A phenylalanine on a helix, flanked by a lysine and a cysteine, is the most distinctive residue of this site on an acyl-CoA thioesterase from Eubacteriales. The binder is a nanobody with three variable loops, CDR1 to CDR3. All structures and outcomes here are computed, and none comes from an assay.

Target: MLFETKIKVRYQETDQMGIAHHSVYPIWYEEARTNFIKFCLNISYSEIEKIGILFPLSKLNCKYIKPALYEDILTIHTFLKNISPVKLEFEYKIYKNNELINTGYTEHPFVNKDFKLINLKKQNLELYNIINSAYKN

Starting nanobody: QVKLQESGGGLVQPGESLTLSCAVSVRDFSRYILGWYRQAPGKQREMVASIGSNGATSYLDSVKGRFTVSRDNTKNTVKLQMNSLKPEDTAIYYCNAWLRENLKKIDYWGQGTQVTVSS

In silico complex, binder last:
């Protein structure tokens, strides 16, 4: 199944030459990841936080293949690469006119409200099974 | 009482188009993820197209570029525009609406509408 997010590169995201700054790509990943979670799980981050669970970003990889320019329309494919009882891993592929321009990876440990690592399978089996079911399907 | 009513199915020739529509009588329609599924005889039901509450879409690979899902939150409808139809698209098409509340999945299905593309 293909999950897509569309982004239009904004002026404030670019340098004087109209080239998107390297620091905006994680923001685009976050938008795509948020859409993926809402679409696949129909749960917002705020709903997950209400049950005392957070999954902050602990690792980010970004590979810049080709530049994005002001007003480009980008397509971001978002993949749930892996789930374990202790973390989520996402991959991102960004396309311009069907040409791959960027790849990304983010890693998100499960933590409680005190930012201590938890085993999600033990702490909330129902949420773990929801996410794991979306990964395997 | 929740009802999902599909319409727009029928018999067409290869290369023709159909538009399926589904009227969804739920409270808070805008919160639901909406989808179109299909089942050919002897096959498992498969997701064809889905559209989330935030407008994100997903498609079966074999229909991408030919089918378009859309929603109208003012009319509580979801539509599937099916272009360049092929005999392998022949199936019963089902409308689906679902959401999750308190970690519980709540989903509803229509009765289905037949789409037949002559070979």
């Amino acid at each position: 199944m293909l999950f897509e997010t569309k982004i239009k590169v904004r002026y404030q995201e670019t340098d004087q030459m109209g080239i998107a700054h390297h620091s905006v790509y994680p923001i685009w990943y976050e938008e795509a990841r948020t859409n993926f979670i809402k679409f696949c799980l129909n749960i917002s981050y705020s709903e997950i936080e209400k049950i005392g669970i957070l999954f902050p970003l602990s690792k980010l990889n970004c590979k810049y293949i080709k530049p994005a320019l002001y007003e480009d329309i980008l397509t971001i494919h978002t993949f749930l690469k892996n789930i374990s009882p202790v973390k989520l891993e996402f991959e991102y592929k960004i396309y311009k006119n069907n040409e791959l321009i960027n790849t990304g990876y983010t890693e998100h440990p499960f933590v409680n409200k005190d930012f201590k690592l938890i085993n999600l399978k033990k702490q909330n089996l129902e949420l773990y099974n929801i996410i794991n079911s979306a990964y395997k399907n | 009482q929740v009802k999902l009513q599909e319409s727009g199915g029928g018999l067409v020739q290869p290369g023709e188009s159909l538009t399926l529509s589904c009227a969804v009588s739920v409270r808070d329609f805008s919160r639901y993820i909406l989808g179109w599924y299909r089942q050919a005889p002897g096959k498992q039901r498969e997701m064809v197209a889905s559209i989330g509450s935030n407008g994100a879409t997903s498609y079966l690979d074999s229909v991408k570029g030919r089918f378009t899902v859309s929603r109208d939150n003012t009319k509580n409808t979801v539509k599937l525009q099916m272009n360049s139809l092929k005999p392998e698209d022949t199936a019963i098409y089902y409308c689906n609406a679902w959401l999750r509340e308190n970690l519980k999945k709540i989903d509803y299905w229509g009765q289905g509408t037949q789409v037949t593309v002559s070979s």

Residues are numbered sequentially along each chain, not by an antibody scheme. Every swap is made in the nanobody and judged against the best design so far, initially the starting sequence, which has no reliably modelled position on the target.

## Design 1

What does Ile33 to Phe do in CDR1?

Prediction: It comes out behind. The ring adds bulk, but neither version docks reliably, so contacts cannot explain the loss.

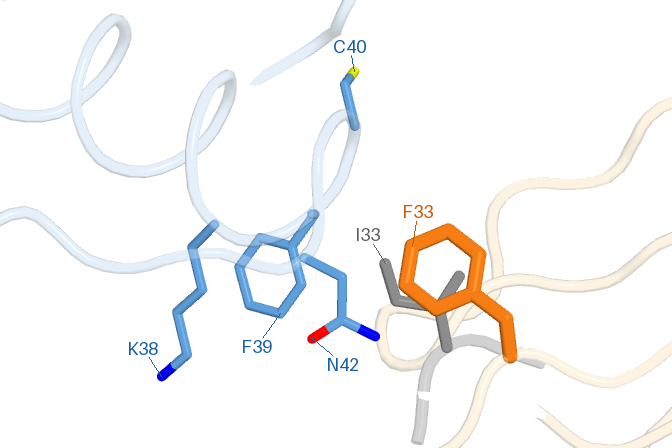
Ile33 to Phe near target Lys38, Phe39 and Asn42, with the old side chain gray, the new one orange and target residues blue. In every panel, a dashed line is a polar contact in that particular model; the text counts only contacts that most of the models share.

## Design 2

How does Arg100 to Asn fare in CDR3?

Prediction: This swap falls behind. It gives up length and positive charge, though the docking stays too uncertain to show why that matters.

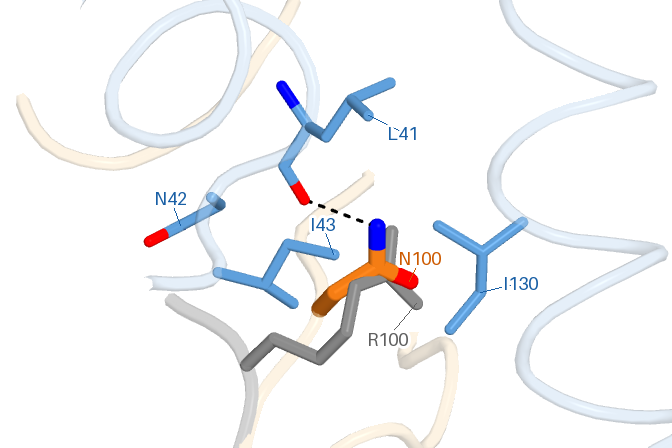
Arg100 to Asn near target Leu41, Ile43 and Ile130.

## Design 3

What follows from Trp98 to Phe in CDR3?

Prediction: The designs come out level. The smaller aromatic ring leaves the placement unsettled, and Trp98 stays.

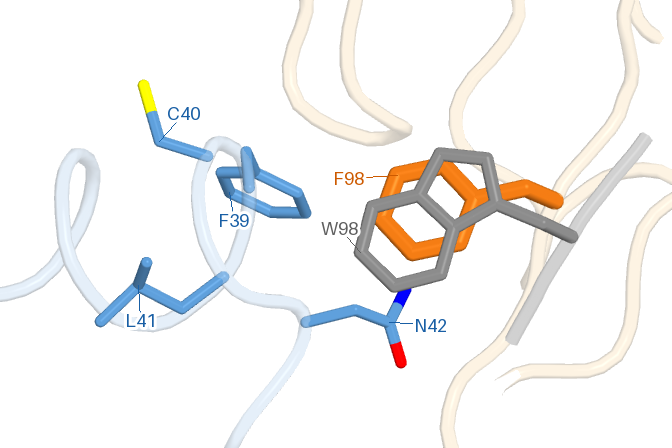
Trp98 to Phe near target Phe39, Leu41 and Asn42.

## Design 4

Does Leu99 to Ile in CDR3 matter?

Prediction: Little changes. These hydrophobic side chains differ only in branching, and neither yields a dependable complex. Leu99 stays.

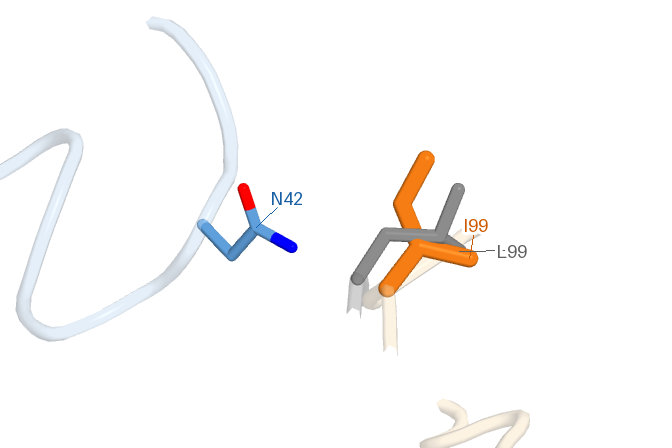
Leu99 to Ile near target Asn42.

## Design 5

What about Asn54 to Arg in CDR2?

Prediction: The starting sequence stays ahead. A long, charged side chain replaces a short, neutral one, with no trustworthy contacts to explain the drop.

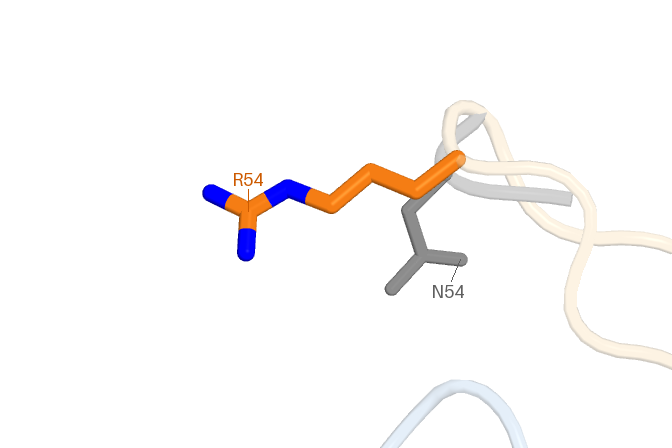
Asn54 to Arg, with the old binder laid onto the new pose and no target residue close enough to draw.

## Design 6

How do Asn102 to Arg and Lys104 to Glu fare together in CDR3?

Prediction: The pair comes out behind. Charges shift along the loop, but docking remains uncertain and neither swap can be singled out.

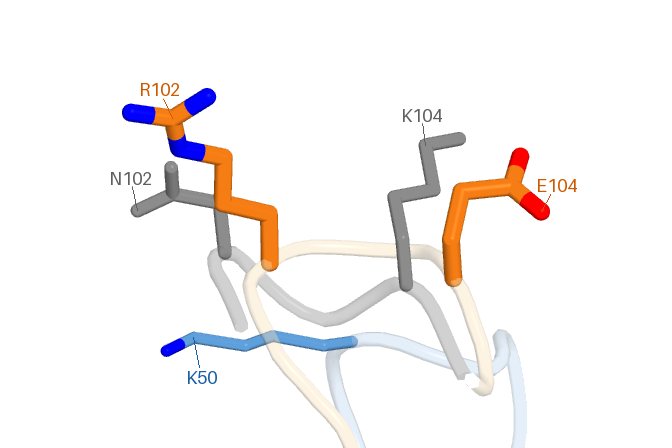
Asn102 to Arg and Lys104 to Glu, with target Lys50 and the old binder laid onto the new pose.

## Design 7

What happens with Ser53 to Asp and Thr57 to Ser in CDR2?

Prediction: This pair comes out ahead and is carried forward. The nanobody now settles on the target. Asp53 has no consistent partner, and Ser57 only grazes the target's Phe3, Glu4 and Phe39. These slim contacts do not explain the gain or show which swap causes it.

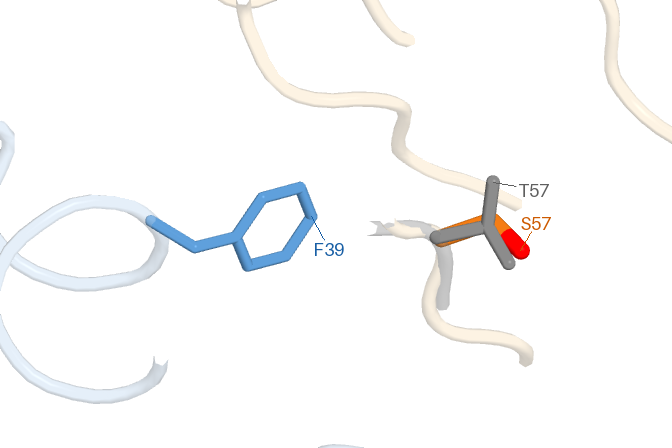
Thr57 to Ser near target Phe39.

## Design 8

What does Arg100 to Lys do in CDR3?

Prediction: It lands far behind. Arg100 hydrogen-bonds to the backbone of the target's Leu41, bonds to Asn42 through its own backbone, and rests against Asn42, Ile43 and Ile130. With lysine, reliable docking is lost. Since lysine keeps the charge, arginine's flat tip, rich in hydrogen-bond donors, probably matters, which also fits asparagine's earlier loss.

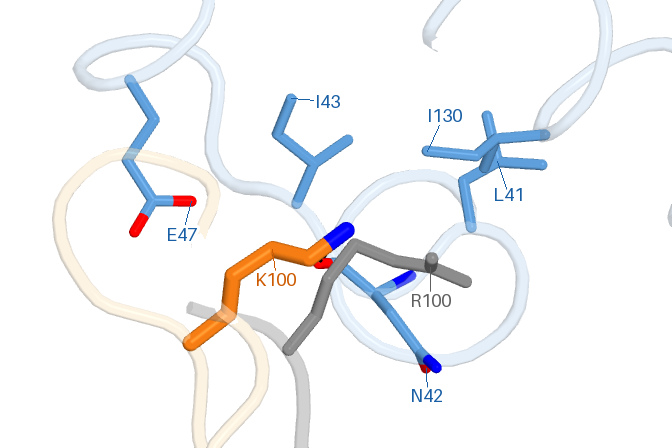
Arg100 to Lys near target Leu41, Asn42, Ile43 and Ile130.

## Design 9

How does Ser58 to Ala fare in CDR2?

Prediction: Alanine comes out ahead and is kept. Serine hydrogen-bonds to the backbone of the target's Leu2 and touches Phe39. Alanine loses that bond but nestles against Met1 and Phe39. These oily neighbours likely suit a methyl group better than a hydroxyl.

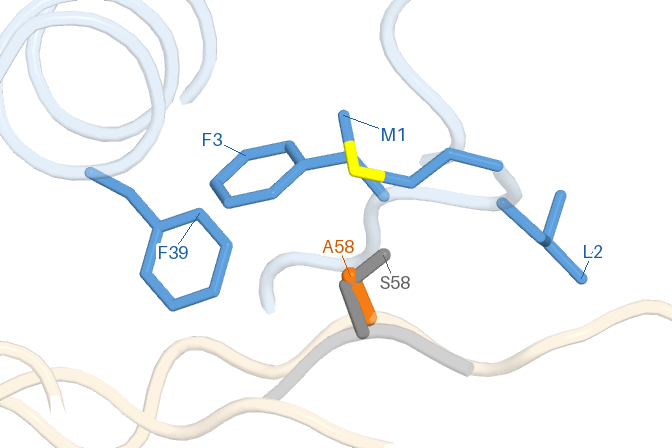
Ser58 to Ala near target Met1, Leu2 and Phe39.

## Design 10

What follows from Ala58 to Met at the same position?

Prediction: It is a tie, and Ala58 stays. Methionine keeps the contacts with the target's Met1 and Phe39 and also reaches Phe3. Nonpolar character seems to count for more than size here.

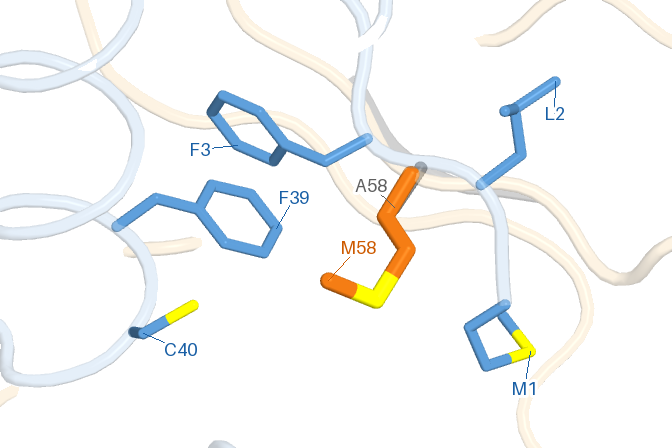
Ala58 to Met near target Met1, Phe3 and Phe39.

## Design 11

What about Gly52 to Lys with Tyr59 to Phe, both in CDR2?

Prediction: The best design so far stays well ahead, as this pair falls far behind. Gly52 just brushes the target's Phe39, and Tyr59 lightly touches Met1 and Leu2. After the swaps, the placement becomes unreliable. A charge beside Phe39 may be costly, but the lost tyrosine hydroxyl could also be responsible.

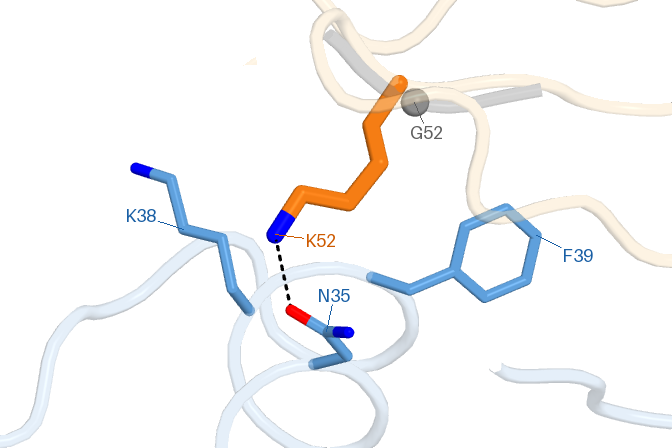
Gly52 to Lys near target Asn35, Lys38 and Phe39.

## Design 12

What does Gly52 to Leu do on its own?

Prediction: It comes out far ahead and is carried forward. Where glycine hardly reaches the target's Phe39, leucine presses against Phe3, Asn35, Lys38 and Phe39. It probably fills a largely nonpolar gap without burying a charge, as lysine might.

Elsewhere, the nanobody's Arg31 gains a backbone hydrogen bond to the target's Asn42, Ala56 meets Asn35, and Asp61 bonds to the backbone of Met1. Arg100 loses its packing against Asn42.

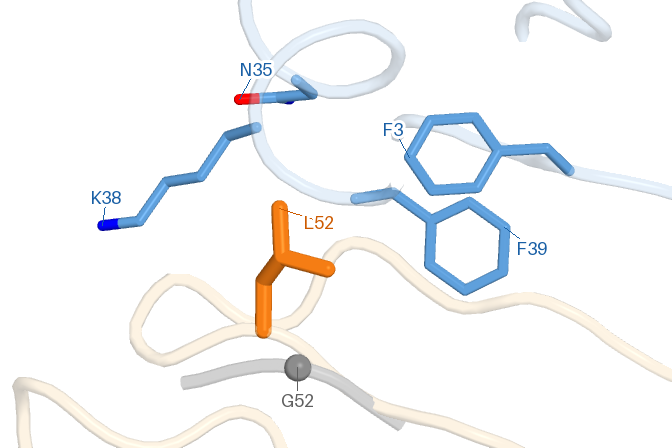
Gly52 to Leu near target Phe3, Asn35, Lys38 and Phe39.

## Design 13

Does Arg31 to Tyr in CDR1 matter?

Prediction: The two finish level, and Arg31 stays. Both hydrogen-bond to the target's Asn42 through their backbone, which probably explains why the side chain can vary.

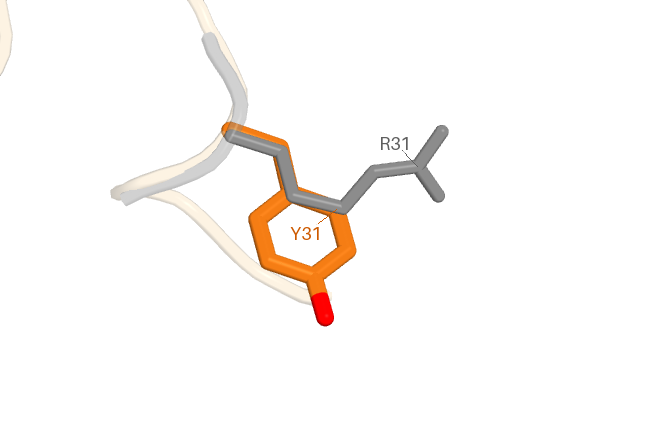
Arg31 to Tyr, with no target residue close enough to draw.

## Design 14

How does Arg31 to Tyr fare alongside Asp53 to Trp in CDR2?

Prediction: The combination comes out far behind. Tyr31 retains the backbone bond to the target's Asn42. Asp53 by now forms a salt bridge with the target's Lys38, which tryptophan merely skims. Since Tyr31 alone makes little difference, Trp53 is the likely cause, trading a charge pair for bulk.

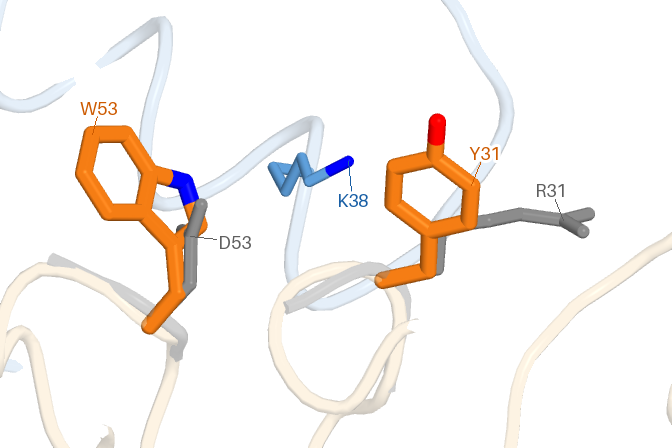
Arg31 to Tyr and Asp53 to Trp, with target Lys38.

## Design 15

What happens with Leu99 to Trp in CDR3?

Prediction: Neither comes out ahead, and Leu99 stays. Both side chains only graze the target's Asn42. The nanobody's Trp98 gains contact with the target's Phe39, Arg100 a backbone-to-backbone bond with Asn42, and Asn102 a backbone bond to Glu47, without net benefit. As with isoleucine earlier, position 99 seems tolerant.

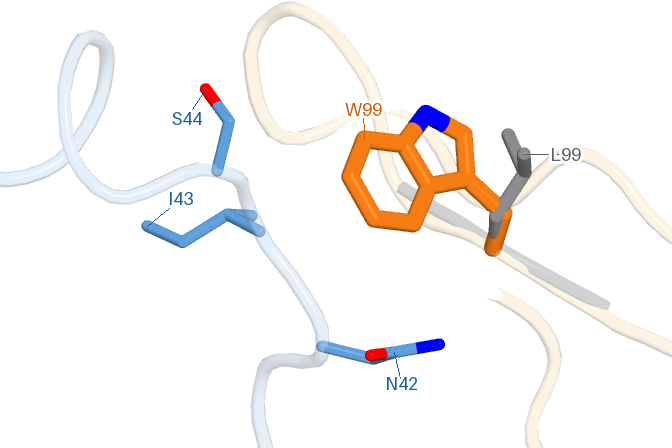
Leu99 to Trp near target Asn42, Ile43 and Ser44.

## What this target wants

The overall best is design 12, far ahead of the start in the prediction and with a confidently modelled interface. It carries Gly52 to Leu, Ser53 to Asp, Thr57 to Ser and Ser58 to Ala.

Final nanobody: QVKLQESGGGLVQPGESLTLSCAVSVRDFSRYILGWYRQAPGKQREMVASILDNGASAYLDSVKGRFTVSRDNTKNTVKLQMNSLKPEDTAIYYCNAWLRENLKKIDYWGQGTQVTVSS

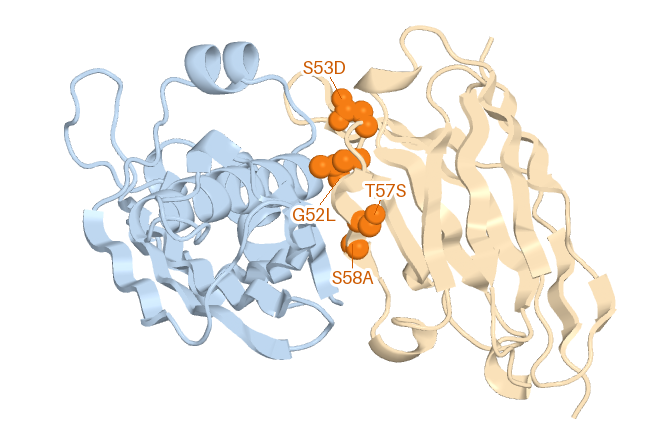
The final complex, with the target pale blue, the nanobody pale orange and side chains that differ from the start as orange spheres.

The predictions favor nonpolar cover around the target's Phe39: leucine at nanobody position 52, alanine or methionine at 58, and isoleucine at 33. They also favor aspartate at 53, opposite the target's Lys38, and arginine at 100, bonding to the backbone of the target's Cys40 and Leu41.

In the model, the nanobody's Ser57 and Tyr59 pair backbone to backbone with the target's strand at Glu4 and Leu2. Nanobody Asn54 bonds to the target's Asn35, Trp98 lies against Leu41 and Asn42, and Leu103, never varied, covers Glu126, Leu127 and Ile130. Nanobody positions 31 and 99 tolerate the swaps tried.

The predictions disfavor replacing Arg100, even with lysine, putting tryptophan at 53, leaving glycine at 52 or serine at 58, and combining Lys52 with Phe59. Phe33, Arg54 and the Arg102 and Glu104 pair also fall behind, though they are tested only while the docking is uncertain.